# Mutating a minibinder against a colicin immunity protein

The target, a colicin immunity protein from the Rhizobium/Agrobacterium group: MSIYGHWEVHVDAEDFFRMKRISITPDAAVEVCRLATERGLLISRIEGGLGDARGFESRLDCIWDGDDPPVDCHRMHQNNFHAATYVREKAGSHNAFVILAVPFDRTG

The starting binder, 77 residues long: NEEENIIDEEPMRIVFEADGKEAILDAIRKEYKDGTVEVDVEYKNVPPKILKIVQSLIEANALNRFELTKKIRKALQ

Modelled complex:
């Protein structure tokens, strides 16, 4: 029946850091962007869409691309702040988000 | 029982407008313990050029949500 699998919508930002392939609510996504900085993670991609009990579907009008690593800590903080701002701007029309976060100092 | 041999599974549902219609693309990529990969695709109103992108990513063993949405958005510009 459901083709969505593991992209279930989660309300807890901490689930993002311990689980794979989940979507999260707008409030949780803002919190993820904030928490990513203290965890040394650079937000590299955000996609907004529509999520419900069946899972998450991506909408192509809500895609944000962040900086590429490596960056310094100041740049990581600025990047993640802009990511959170983007989520807030799109939260009125998109009820779920998926995020790609990578170590800020990753080379290669 | 077959689900127990799956070590990775990535469903992807992407909804977009194409040719004045709502297009829906549903894909599931499954990787098994023996290294084989299966991809199931269902679609409605998806232009052939987008389906070619999906096929190319499958053949390159490079299909994932973020690469797919990136290439679809570029193809629709």
């Amino acid at each position: 029946m459901s083709i969505y699998g593991h992209w279930e919508v989660h309300v807890d930002a901490e689930d993002f850091f311990r689980m794979k392939r989940i979507s999260i609510t707008p409030d949780a996504a803002v919190e993820v962007c904030r928490l990513a900085t203290e965890r040394g993670l650079l937000i590299s991609r955000i996609e907004g869409g529509l999520g419900d009990a069946r899972g998450f579907e991506s909408r192509l009008d809500c895609i944000w691309d962040g900086d590429d690593p490596p960056v310094d800590c100041h740049r990581m903080h600025q990047n993640n702040f802009h990511a959170a701002t983007y989520v807030r701007e799109k939260a009125g029309s998109h009820n779920a988000f998926v995020i790609l976060a990578v170590p800020f100092d990753r080379t290669g | 029982n077959e689900e127990e041999n799956i070590i990775d599974e990535e469903p992807m549902r992407i909804v977009f407008e194409a040719d004045g219609k709502e297009a829906i693309l549903d894909a599931i990529r499954k990787e098994y313990k023996d290294g084989t990969v299966e991809v199931d695709v269902e679609y409605k109103n998806v232009p052939p050029k987008i389906l070619k992108i999906v096929q190319s990513l499958i053949e390159a063993n490079a299909l994932n949500r973020f690469e797919l949405t990136k290439k679809i958005r570029k193809a629709l510009q």

The binder's first strand pairs with the target backbone at Ser58 and runs past Trp7 and Arg21. Its second helix lies across target strands bearing Arg45, Glu47, Ile63, Val98 and Leu100, beside the loop residue Leu60.

Every structure and outcome here is computed, and none is measured. Each design mutates the baseline, the best binder so far.

## Design 1: Thr69Leu

Binder Thr69, in the second helix, hydrogen-bonds to target Arg45 and Glu47 and touches Leu60. Incorporating Thr69Leu is predicted to reduce affinity, so threonine stays. The complex can no longer be modelled with confidence, probably because leucine puts extra bulk and no hydroxyl against charged side chains.

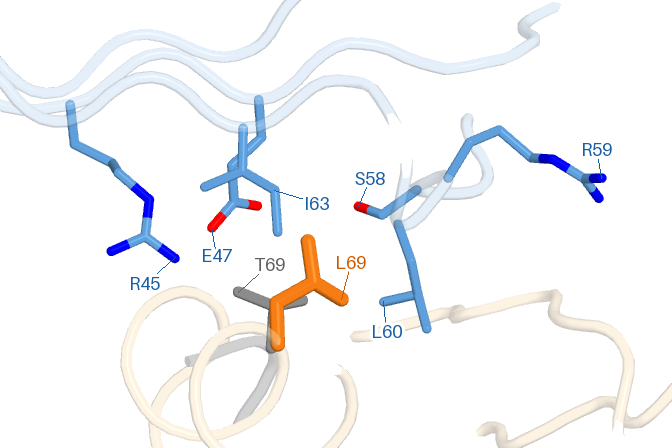
Thr69Leu near target Arg45, Glu47 and Leu60, with the old side chain gray, the new one orange and target residues blue. Only one of the repeated predictions is pictured each time, with dashes for its possible hydrogen bonds; the text counts only contacts that most of the models share.

## Design 2: Glu9Ile and Arg73Gln

Glu9, in the first strand, grazes target His6 and Arg21, while Arg73, in the second helix, rests against Ile63. The variant is predicted to bind better and becomes the baseline.

Ile9 meets target Tyr4 and makes a backbone hydrogen bond with Arg21. Gln73 keeps Ile63 and hydrogen-bonds to Arg45, which an arginine might repel. Binder Val15 also pairs with the Leu60 backbone, and Lys70 reaches Arg45, though Phe66 loses its backbone bond there. Either mutation could be responsible.

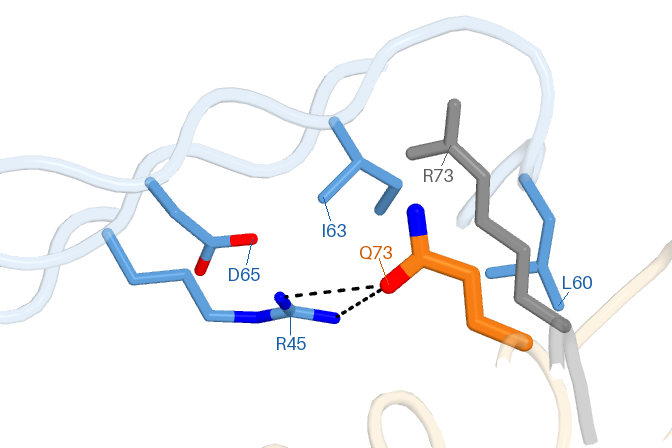
Arg73Gln beside target Arg45, Leu60, Ile63 and Asp65.

## Design 3: Lys70Tyr

Lys70, in the second helix, lies against target Arg45. The Lys70Tyr variant is predicted to bind less tightly, and is dropped. Tyrosine only brushes Arg45, so lysine's flexible chain may simply fit there better.

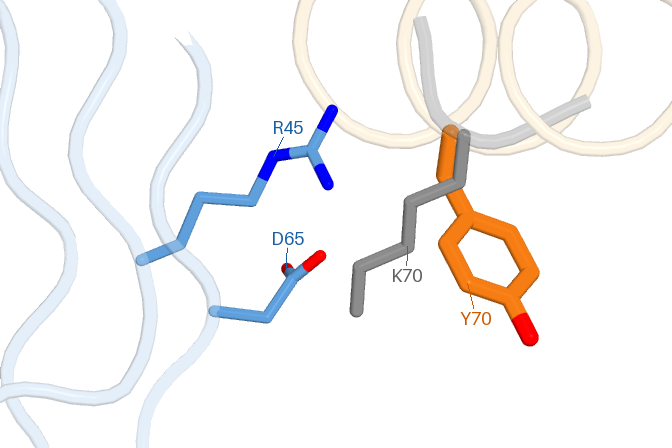
Lys70Tyr with target Arg45 and Asp65.

## Design 4: Lys70Met and Gln73Asp

Both original residues contact target Arg45, and Gln73 also touches Ile63. Bearing these mutations, the binder is expected to bind less strongly, and neither is kept. Met70 hardly reaches Arg45, while the shorter Asp73 retains Ile63 but loses the hydrogen bond. Either loss might explain the result.

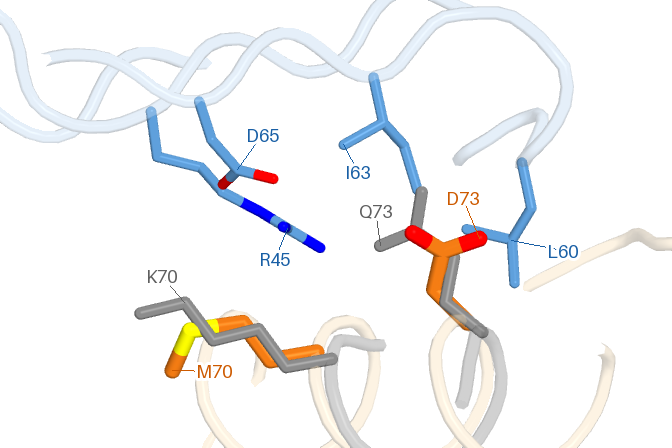
Lys70Met and Gln73Asp near target Arg45, Ile63 and Asp65.

## Design 5: Ala60Ser and Arg65Leu

Binder Ala60, in the first helix, makes no lasting target contact. Arg65, in the second, touches target Phe56 and hydrogen-bonds to Ser58. This design is predicted to bind more avidly and becomes the baseline.

Ser60 stays clear of the target, while Leu65 settles against Trp7. Binder Glu10 and Pro11 gain contacts with that tryptophan too, although Glu22 loses a salt bridge to target Arg59. Nonpolar packing around Trp7 is a plausible explanation.

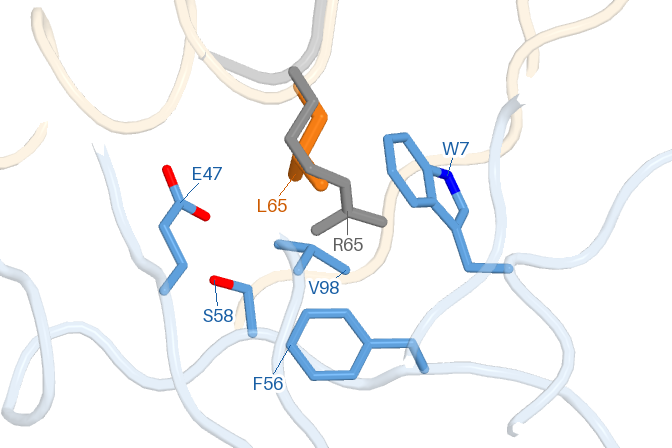
Arg65Leu among target Trp7, Phe56 and Ser58.

## Design 6: Ile9Val and Phe66Tyr

Ile9 touches target Tyr4. Phe66, in the second helix, sits among Arg45, Glu47, Val98 and Leu100. Predicted binding after these mutations is worse, so the baseline stands.

Val9 keeps Tyr4, and Tyr66 adds a Trp7 contact and a hydrogen bond to the Ile99 backbone, while binder Lys70 leaves Arg45. Burying a hydroxyl may cost more than its bond repays, but the valine could also be responsible.

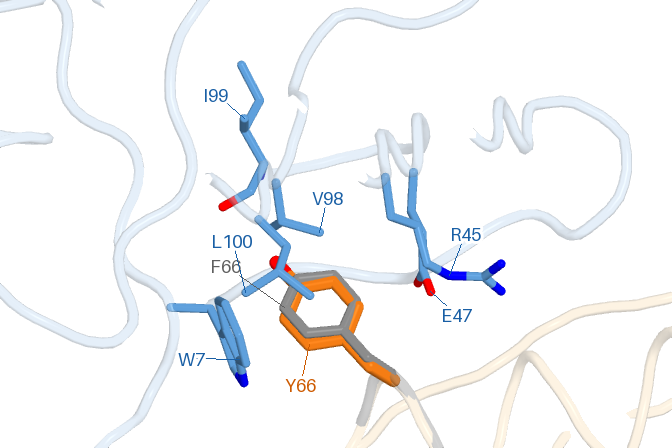
Phe66Tyr among target Trp7, Arg45, Glu47, Val98, Ile99 and Leu100.

## Design 7: Leu65Arg

Leu65 lies against target Trp7, and this mutation restores the starting residue. It is predicted to reduce affinity, so leucine stays.

Arg65 touches Trp7 and recovers Phe56 and the Ser58 hydrogen bond. Binder Glu22 regains its salt bridge, while Glu10 leaves Trp7. With Ser60 present in both designs, this isolates the preference for leucine, which probably suits the aromatic surroundings better than a partly buried charge.

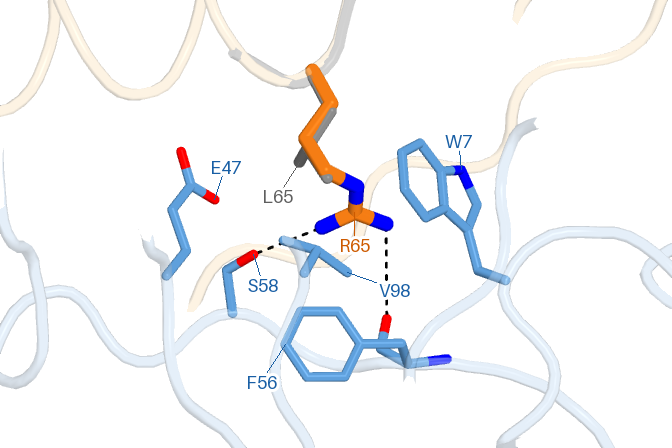
Leu65Arg among target Trp7, Phe56 and Ser58.

## Design 8: Arg13Glu

Arg13, in the first strand, forms a salt bridge with target Glu57 and pairs with the Ser58 backbone. The variant's computed binding is worse, and it is discarded. The backbone pairing survives, but Glu13 sets one carboxylate beside another, so repulsion is the likely cause. Binder Pro11 also loses target His6.

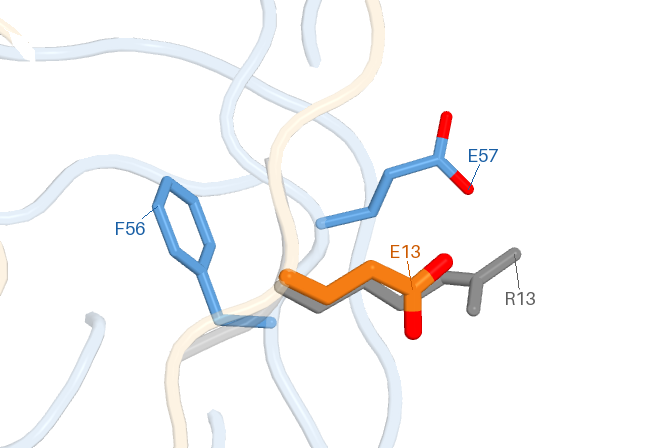
Arg13Glu beside target Phe56 and Glu57.

## Design 9: Phe66Leu and Lys70Arg

Phe66 spans target Arg45, Glu47, Val98 and Leu100, and Lys70 leans on Arg45. The variant is predicted to bind less tightly and is not retained. Leu66 keeps only Glu47, and Arg70 brings its positive charge close to Arg45. Lost packing and repulsion could both contribute, despite a new contact between binder Leu65 and target Phe56.

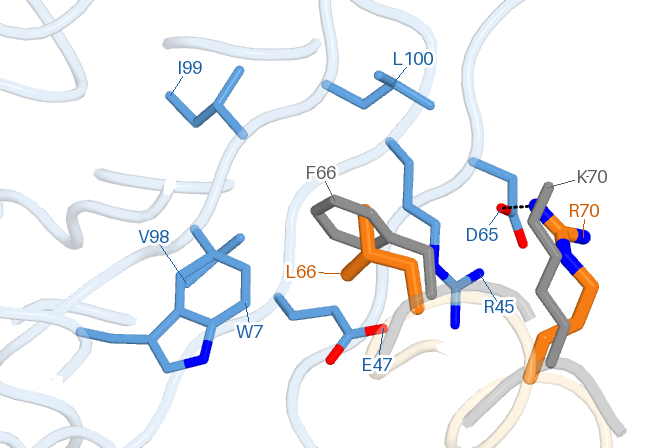
Phe66Leu and Lys70Arg near target Arg45, Glu47, Val98 and Leu100.

## Design 10: Ala27Leu and Tyr32Phe

Ala27 and Tyr32, in the second strand, have no persistent target contacts. With these mutations, predicted binding strength is about unchanged, and the baseline stands. Neither new side chain engages the target. Elsewhere, binder Glu22 regains target Arg59 while Glu10 leaves Trp7.

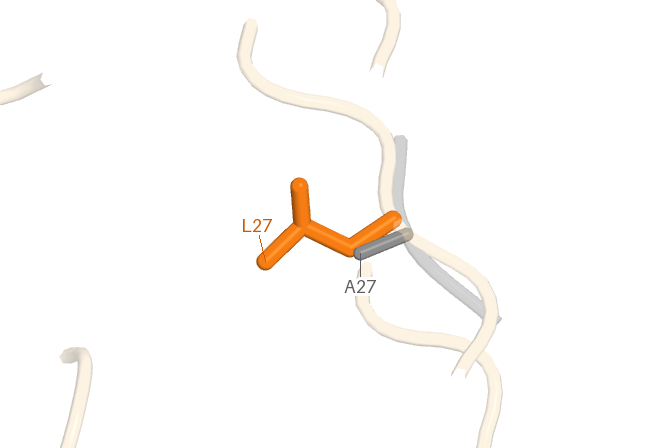
Ala27Leu, with no target residue close enough to draw.

## Design 11: Ile53Val and Gln73Leu

Ile53, in the first helix, is off the interface, while Gln73 now contacts just target Ile63. This design is expected to bind about as avidly as the baseline, which stays.

Val53 remains off the interface, and Leu73 only grazes target Leu60 and Ile63. Binder Lys70 loses Arg45, Phe66 regains its backbone bond there, and Leu65 reaches Phe56. Gains and losses may be cancelling.

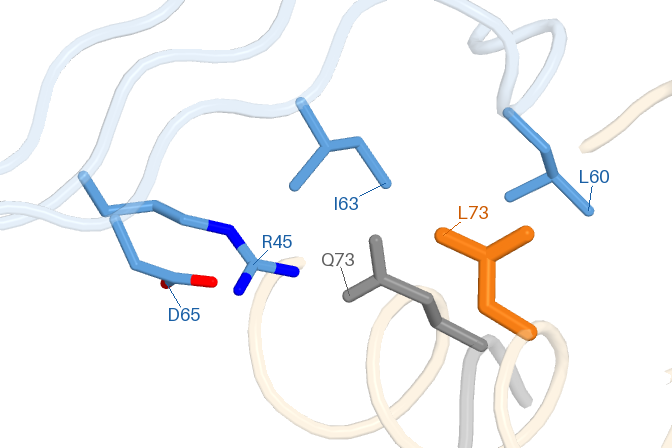
Gln73Leu beside target Arg45, Leu60, Ile63 and Asp65.

## Design 12: Ile53Val

Ile53, which has no regular partner on the target, is now mutated alone. Predicted binding is better, and this becomes the baseline. Val53 gains no contact, so the interface does not explain the result. The comparison does suggest that Leu73 offset this benefit in design 11.

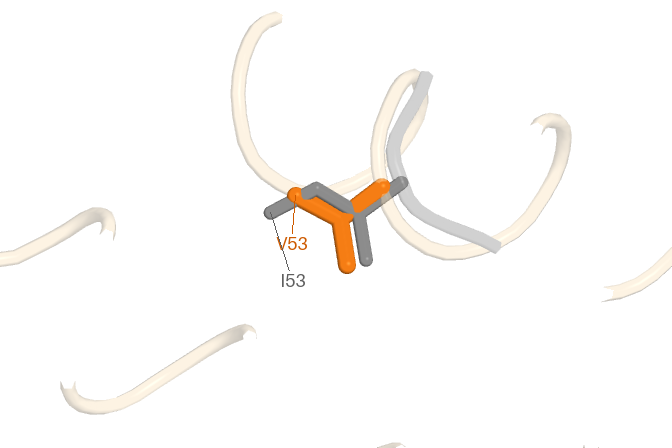
Ile53Val, with no target residue near enough to show.

## Design 13: Ala27Val

Ala27 lies outside the interface, in the second strand. Incorporating Ala27Val is predicted to leave affinity about the same, so alanine stays. Valine, like leucine before it, finds no target partner.

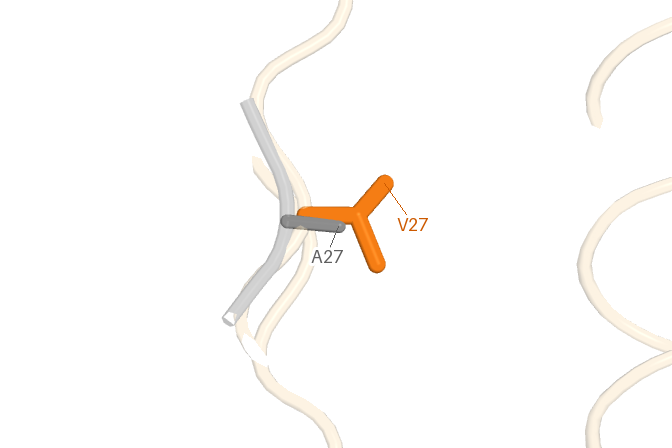
Ala27Val, with no target residue in drawing range.

## Design 14: Gln73Asp

Gln73 rests against target Ile63, and this time Lys70 is left intact. The variant's predicted binding is far worse, and glutamine stays.

Asp73 still touches Ile63, and binder Leu65 gains Phe56, but Val15 loses its backbone bond to target Leu60 and Lys70 loses Arg45. A carboxylate beside nonpolar Ile63 and near target Asp65 may be unfavorable enough to shift the binder.

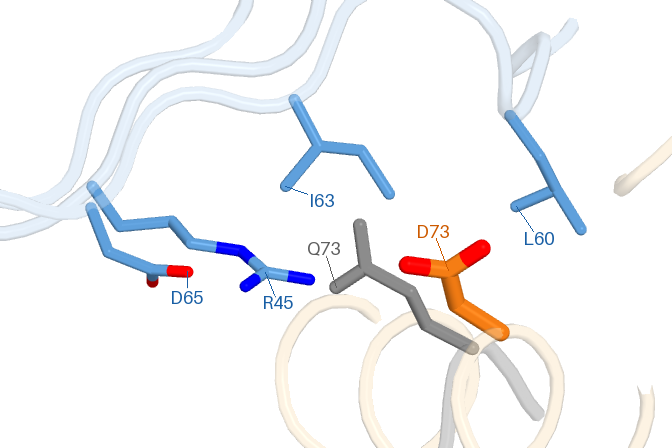
Gln73Asp beside target Arg45, Leu60, Ile63 and Asp65.

## Design 15: Glu2Asn and Tyr43His

Glu2, in a loop, and Tyr43, in the third strand, make no sustained target contact. The variant is predicted to bind about as tightly as the baseline and is not adopted. Both replacements also stay off the interface.

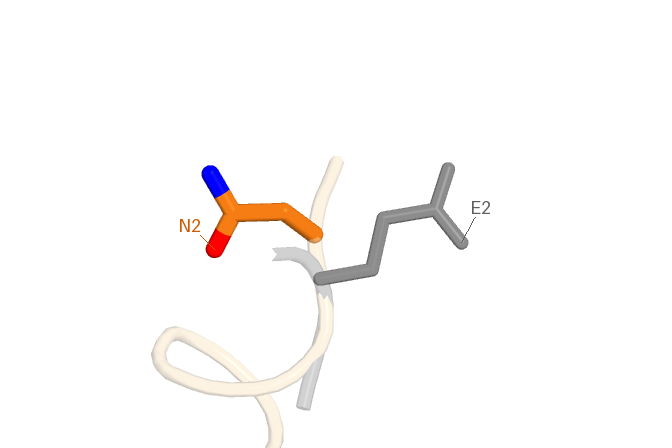
Glu2Asn, with no target residue close enough to draw.

## Design 16: Ile14Val and Asp19Asn

Ile14, in the first strand, lies against target Leu60, while the loop residue Asp19 is off the interface. With these mutations, computed binding strength is about unchanged, and the baseline stays. Val14 preserves the Leu60 contact, suggesting that a smaller branched side chain suffices. Asn19 finds no partner, and binder Glu10 loses target Trp7.

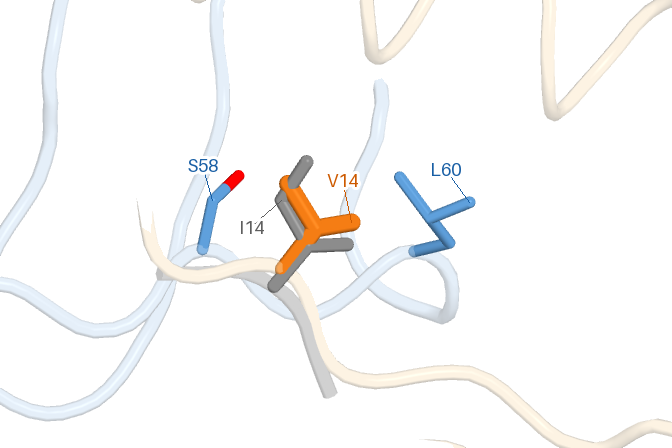
Ile14Val beside target Ser58 and Leu60.

## The resulting binder

Design 12 is the best overall, carrying Glu9Ile, Ile53Val, Ala60Ser, Arg65Leu and Arg73Gln. It is predicted to bind far better than the starting binder, with a confidently modelled interface.

Its sequence: NEEENIIDIEPMRIVFEADGKEAILDAIRKEYKDGTVEVDVEYKNVPPKILKVVQSLIESNALNLFELTKKIQKALQ

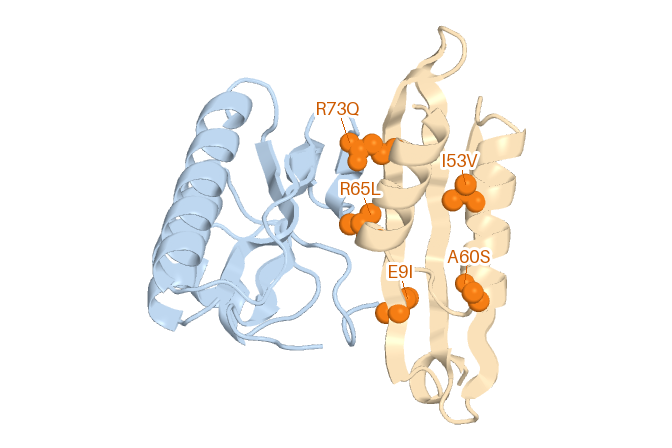
The final complex, with the target pale blue, the binder pale orange and side chains that differ from the start as orange spheres.

## What this target wants

The predictions favor a binder strand paired with the target backbone at Ser58 and Leu60, with a positive side chain at position 13 facing Glu57. In the final model, binder Asp8 and Glu10 form salt bridges with target Arg21, as Glu22 does with Arg59. Nonpolar Ile14, Phe16 and Ile72 surround target Leu60.

Along the second helix, they favor leucine at 65 against target Trp7, a small hydroxyl-bearing residue at 69 for Arg45 and Glu47, lysine at 70, and neutral glutamine at 73 beside Ile63. Phenylalanine appears best at 66, over target Val98 and Leu100, though its replacements were tested only alongside other mutations. Valine at 53 is favored for reasons the contacts do not reveal.

The predictions argue against acids at 13 and especially 73, arginine at 65, leucine at 69 and tyrosine at 70. Extra hydrogen bonds alone, as with Arg65 and Tyr66, do not ensure better predicted binding.